# Shaping a minibinder against a RelE/ParE family toxin

The target was a bacterial RelE/ParE family toxin from a type II toxin-antitoxin system.

Target sequence: MKPLRFVGSSLDDLRSMPATVRHALGIELMTVQYGGEPRDFKPMKAVGADAYEIRYRDIHGAFRVIYVARLADAVYVLHAFQKKTQKTPKSDIDLAARRYKSIGE

Starting binder sequence: MSEIQKKVIKAIKIIVKTTEFWKTEIFPDDKNRELIERLIRFIKKIEKKLKSKGGKMSPEELEEIVKKAKKRRKKLIKKLRKYLEKE

Modelled complex:
């Protein structure tokens, strides 16, 4: 089991989400810390080779958390956001990719 | 202190630290806090027992303690998911 580390504003972004969304995404992050798989996730190769995106939707909309779990020291949370289009916006991908490159410094 | 005792204490400390994070950052405002606090109290009792009696425990007993802590944490996740399904 590994600790969580939040890169940039990702913790504040998660904390600002509606409570039910924050709880749901938090439970999925807990699962990742144990070495399990989220209920709904996909690879995010544009961000990095071992990056993934947790997917969650409820009455508030579609929400995403981009993370890296393969590193030995921690599960890194790169970006938490609300998805307002069918595709993850390029700006969110680019932000997560920049944060991906910053881990390990 | 033995090598296995050191590893077990480290594992228990990580579980405490991550569970405290969940209480403060993920569930700061609500009814699930009591479930999380119960887990923290249970694991802290284990940590205290390890510090006082860990040298008298067999490697098998030490490993079983970590297994119990992990199992209790898994039960917490199931309860939290069940709570979310009601909202």

All structures and binding outcomes described here were computed by a model, and none was measured.

## The binder's third helix and the target's methionines

The first step, R73W, changed an arginine in the binder's third helix that lay against target Met1 and Tyr34 and hydrogen-bonded to the tyrosine. Predicted binding was much stronger, and this design replaced the starting one as the reference, the best so far and the basis for the next change. Trp73 gave up that hydrogen bond but touched target Met30 and Gln33 as well as Met1 and Tyr34, while binder Thr18 gained a hydrogen bond to Gln33. A broad aromatic ring probably suited this largely nonpolar patch better than a flexible, charged side chain.

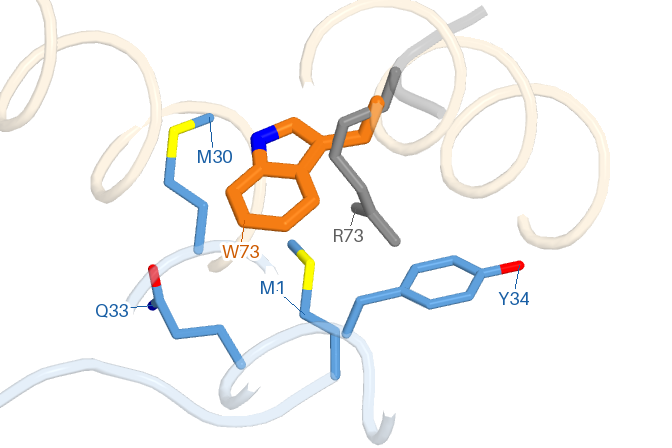
R73W is shown with the old side chain in gray, the new one in orange, and target Met1, Met30, Gln33 and Tyr34 in blue. Here and below, any dashes link polar atoms that lie close in one sampled model; only those that persist from model to model count as bonds in the text.

One turn along the helix, L76I replaced a leucine that rested on target Met30. The result was a large predicted loss. Ile76 made no lasting contact with the target. Isoleucine has the same atoms as leucine but branches closer to the backbone, which may have put the methionine out of reach.

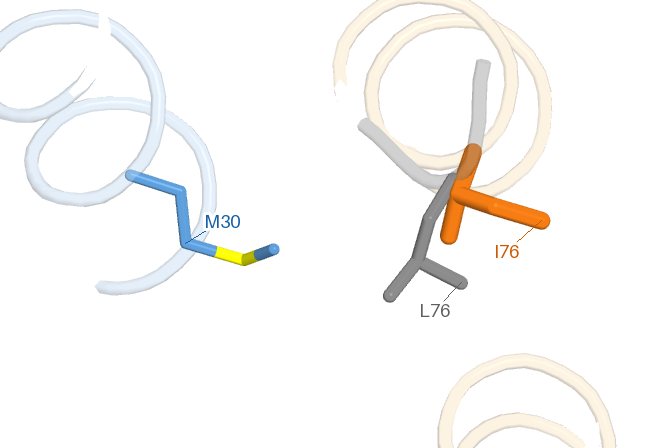
L76I is shown beside target Met30.

## The binder's first helix and the adjoining loop

F21Y added a hydroxyl to a first-helix ring that sat against target Leu4, Phe6 and Leu11. This change was expected to reduce affinity. Tyr21 kept the first two contacts but lost Leu11, and binder Ile26 lost a backbone hydrogen bond to target His23. The polar hydroxyl was probably a poor match for so hydrophobic a surface.

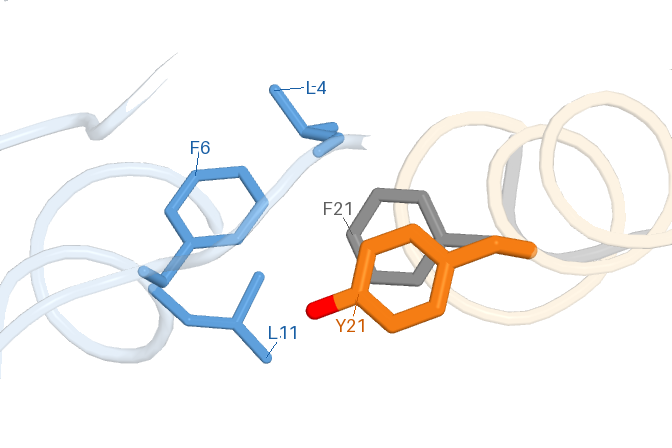
F21Y is shown with target Leu4, Phe6 and Leu11.

E25Q removed the charge from a glutamate that formed a salt bridge with target Arg15. Predicted binding was stronger, and the design became the reference. Gln25 made a backbone hydrogen bond to Arg15 in place of the salt bridge. That exchange does not by itself explain the gain, although a neutral amide may have cost less to withdraw from water than a carboxylate.

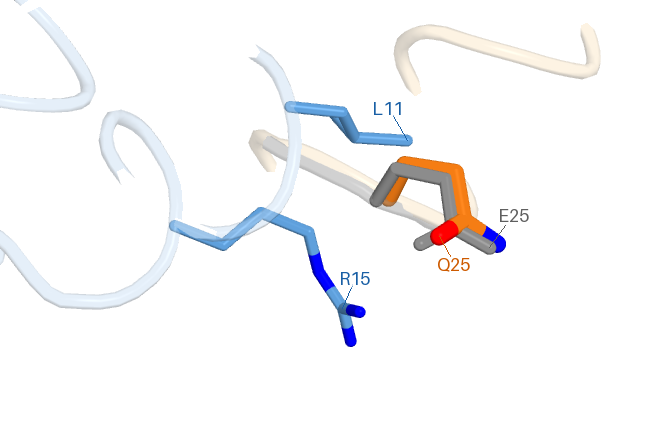
E25Q is shown near target Leu11 and Arg15.

The next step, T18V, put a methyl group in place of the hydroxyl of a threonine that hydrogen-bonded to target Gln33. Modelled binding weakened sharply. Val18 touched target Pro3 instead, and the bond between binder Gln25 and target Arg15 also disappeared. Because valine and threonine are nearly the same shape, the missing hydroxyl was the likely cause.

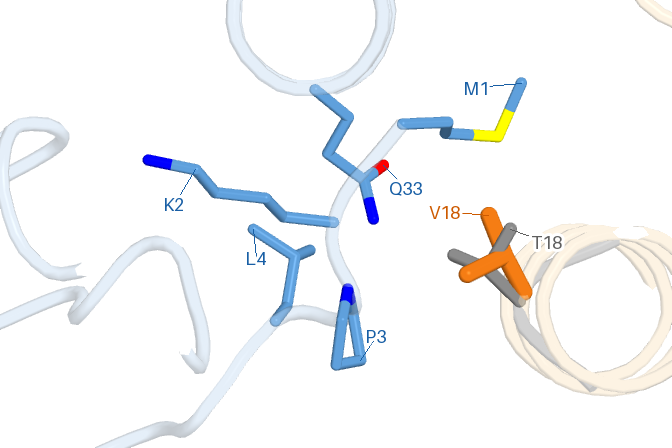
T18V is shown with target Met1, Lys2, Pro3, Leu4 and Gln33.

At the end of the helix, I26Y replaced an isoleucine that contacted target Leu14 and Arg22 and made backbone hydrogen bonds to Arg22 and His23. A predicted loss followed. Tyr26 still touched Leu14 and Arg22 but made neither bond, suggesting that the bulkier ring had nudged the backbone out of position.

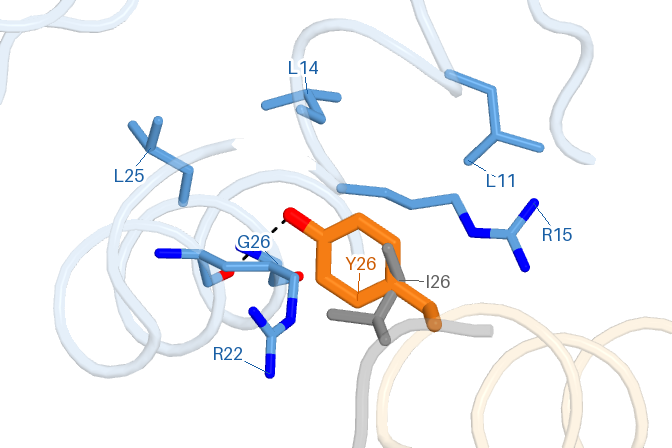
I26Y is shown among target Leu11, Leu14, Arg15, Arg22, Leu25 and Gly26.

W22F changed a tryptophan that lay against target Leu4, Gly26, Leu29 and Met30 and hydrogen-bonded to Gln33. Predicted binding was about the same, and the reference kept its tryptophan. Phe22 retained Leu4, Gly26 and Met30 but lost Leu29 and the hydrogen bond, and binder Gln25 lost its bond to target Arg15. Aromatic packing therefore seemed to supply most of what this position offered.

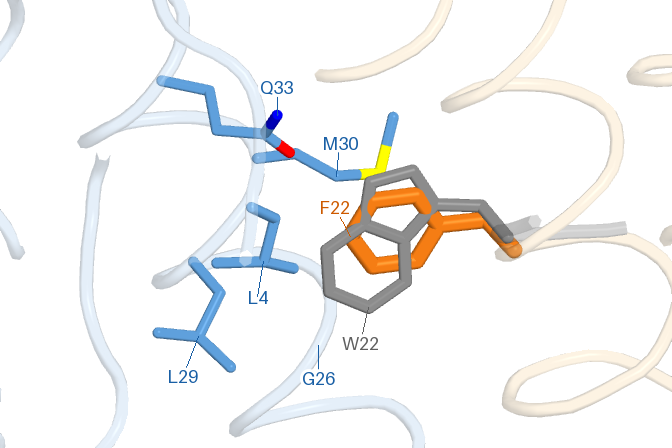
W22F is shown with target Leu4, Gly26, Leu29, Met30 and Gln33.

In the loop just beyond, F27R replaced a ring that covered target His23, Ile27 and Met30. Predicted binding was weaker. Arg27 only grazed target Arg22 and His23. It probably left a nonpolar patch uncovered, and its positive charge may have been unwelcome so near another arginine.

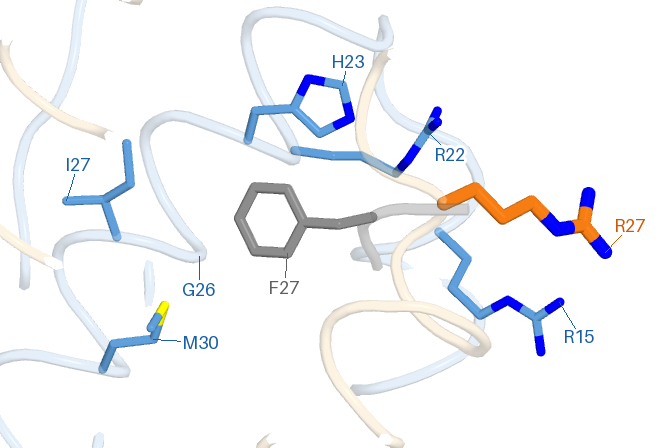
F27R is shown with target Arg15, Arg22, His23, Gly26, Ile27 and Met30.

Back on the helix, Q25T changed the glutamine that made a backbone hydrogen bond to target Arg15. It was expected to reduce affinity, so Gln25 stayed. Thr25 touched target Leu11 and Arg15 without forming the bond. A short, branched side chain, less at ease in a helix, may have disturbed the local geometry; being neutral was apparently not enough to match glutamine.

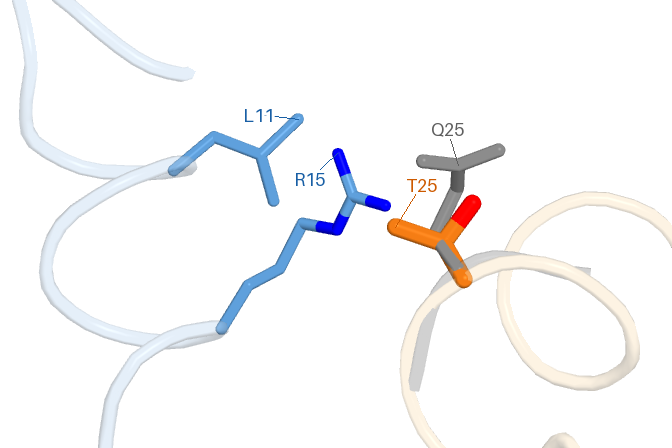
Q25T is shown near target Leu11 and Arg15.

## The nonpolar face of the binder's third helix

W73I exchanged the ring that lay across target Met1, Met30 and Tyr34 for an aliphatic side chain. The predicted loss was large. Ile73 reached only Tyr34. Binder Leu76 also parted from target Met30, and binder Thr18 and Gln25 lost their hydrogen bonds to the target. The position seemed to need breadth and reach as well as hydrophobicity.

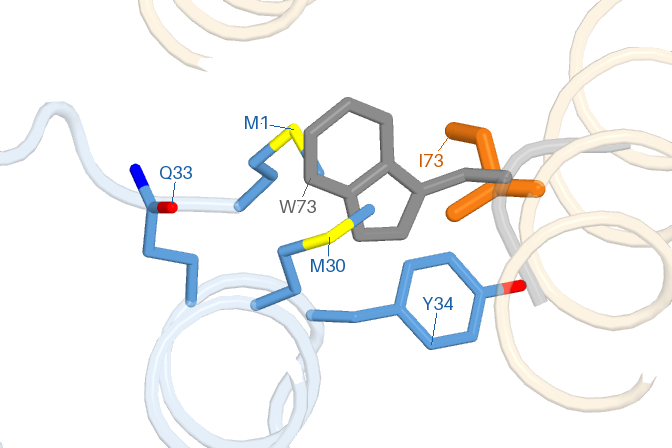
W73I is shown with target Met1, Met30, Gln33 and Tyr34.

L80P replaced a leucine that contacted target Ile27 and Met30. Predicted binding was far weaker. Pro80 had no stable contact with the target, and binder Arg81 lost its hydrogen bond to target Thr31. New contacts elsewhere, including a salt bridge from binder Asp29 to target Arg22, did not compensate. Proline cannot donate a backbone hydrogen bond, so it probably distorted the helix besides removing the leucine's packing.

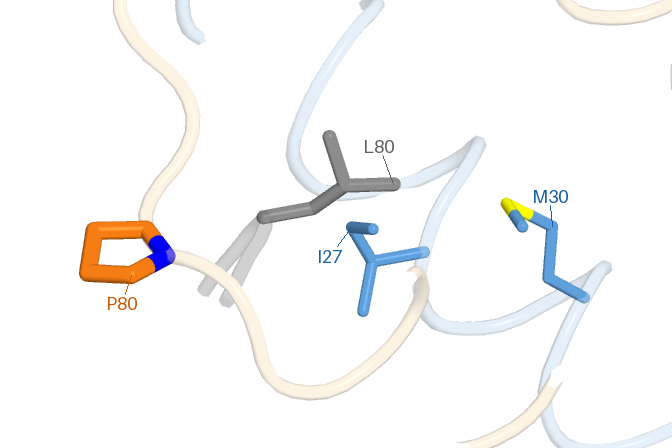
L80P is shown beside target Ile27 and Met30.

W73F put a single ring where tryptophan's double ring met target Met1, Met30 and Tyr34. Predicted affinity held roughly level, and Trp73 remained in the reference. Phe73 kept all three contacts. Taken with the arginine and isoleucine results, this suggested that a flat aromatic face mattered more than tryptophan in particular.

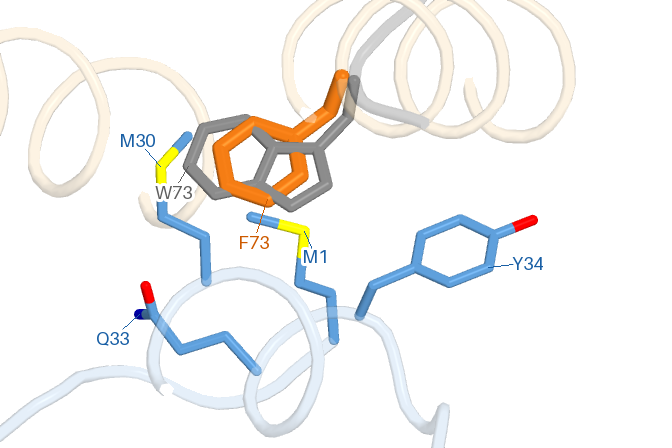
W73F is shown with target Met1, Met30, Gln33 and Tyr34.

## The binder's loop and the flanks of its third helix

P28S changed a loop proline that only brushed target Arg22. This step brought a predicted gain and became the reference. Ser28 had no persistent target contact itself, but binder Asp29 formed a salt bridge with target Arg22, binder Phe27 reached target Gly26, and binder Leu84 met target His23. The benefit was probably indirect: freed from proline's rigid ring, the loop could settle its other residues against the target.

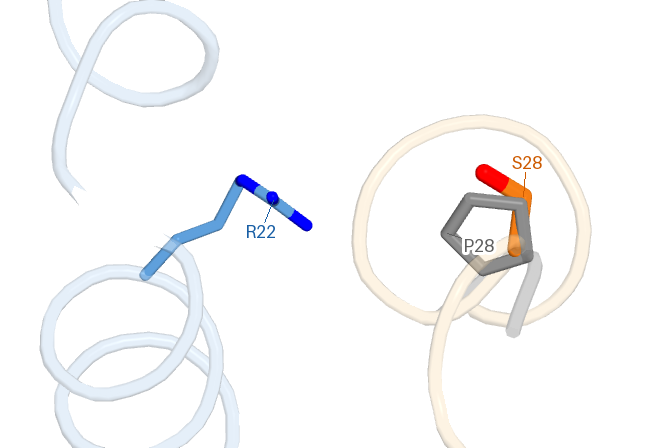
P28S is shown near target Arg22.

Near the end of the third helix, E85D shortened a glutamate that formed a salt bridge with target Arg39. There was no appreciable predicted effect, and the change was not kept. Aspartate made the same salt bridge, so either length appeared able to deliver the charge.

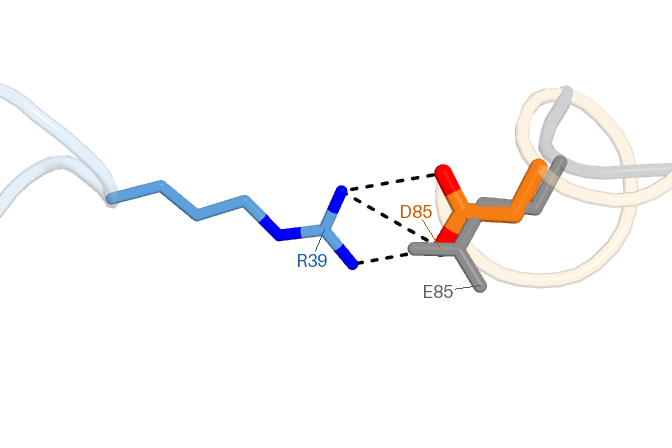
E85D is shown beside target Arg39.

I77V trimmed one carbon from an isoleucine resting on target Met30. Computed binding was essentially unchanged, and the reference stood. Val77 touched both Met30 and target Tyr34, while binder Leu76 lost its contact with Met30. These small shifts may have cancelled out.

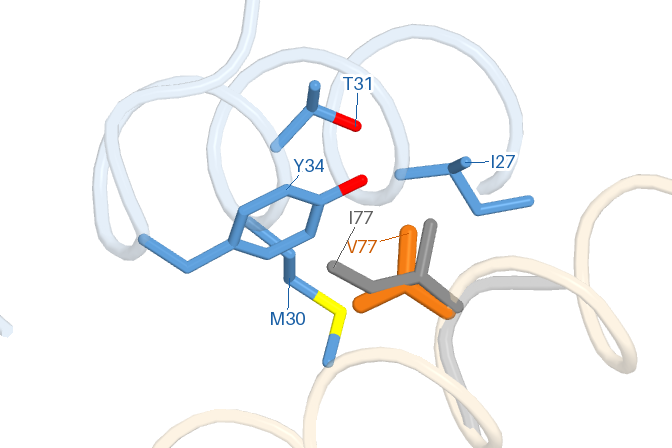
I77V is shown with target Ile27, Met30, Thr31 and Tyr34.

K70V replaced a third-helix lysine in glancing contact with target Met1 and Tyr34. Predicted binding stayed much as before, and Lys70 was retained. Val70 merely skimmed Tyr34, although binder Ile77 gained a contact with that tyrosine. Position 70 probably lay too near the edge of the interface for this swap to matter.

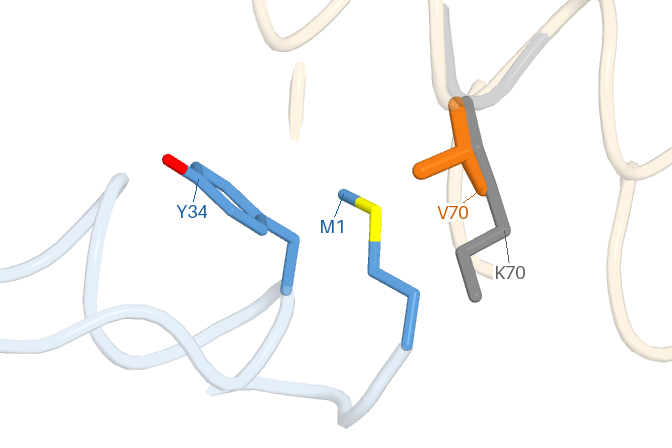
K70V is shown near target Met1 and Tyr34.

## The interface as a whole

The best design overall carried R73W, E25Q and P28S. Its predicted binding was much stronger than that of the starting design, and its interface was modelled with confidence.

Final binder sequence: MSEIQKKVIKAIKIIVKTTEFWKTQIFSDDKNRELIERLIRFIKKIEKKLKSKGGKMSPEELEEIVKKAKKRWKKLIKKLRKYLEKE

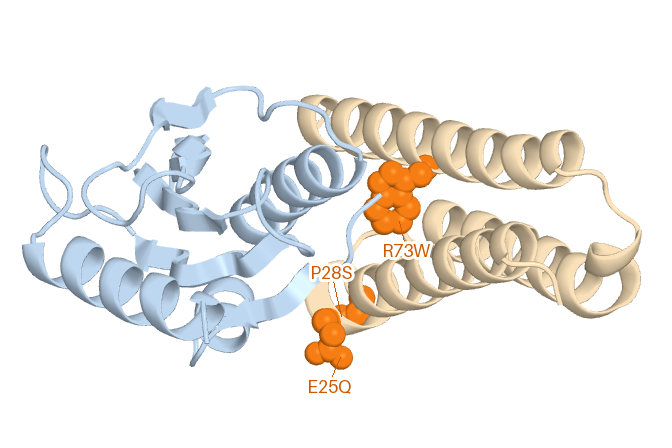
The final complex is shown with the target in pale blue, the binder in pale orange, and the side chains from R73W, E25Q and P28S as orange spheres.

The predictions favored a binder that covered the target's nonpolar surface around Met30 with well-fitted hydrophobic side chains. Binder position 73 needed an aromatic ring spanning target Met1, Met30 and Tyr34, and both there and at position 22, tryptophan and phenylalanine served about equally. Binder Phe27, Leu76 and Leu80 also gathered around Met30, while binder Phe21 covered target Leu4, Phe6 and Leu11, and binder Ile26 fitted against target Leu14 and Arg22.

Among the binder's polar positions, the predictions favored threonine at 18 for its hydrogen bond to target Gln33, glutamine at 25 beside target Arg15, and serine over proline at 28. Either acidic residue at 85 paired with target Arg39, and valine was tolerated at 70 and 77.

The changes most strongly disfavored were isoleucine at 73 or 76, proline within the helix at 80, and removal of the hydroxyl at 18. Tyrosine at 21 or 26, threonine at 25 and arginine at 27 brought smaller predicted losses. Even a change that looked conservative could be costly in the model when it altered a side chain's reach or took away a hydrogen bond such as that of Thr18.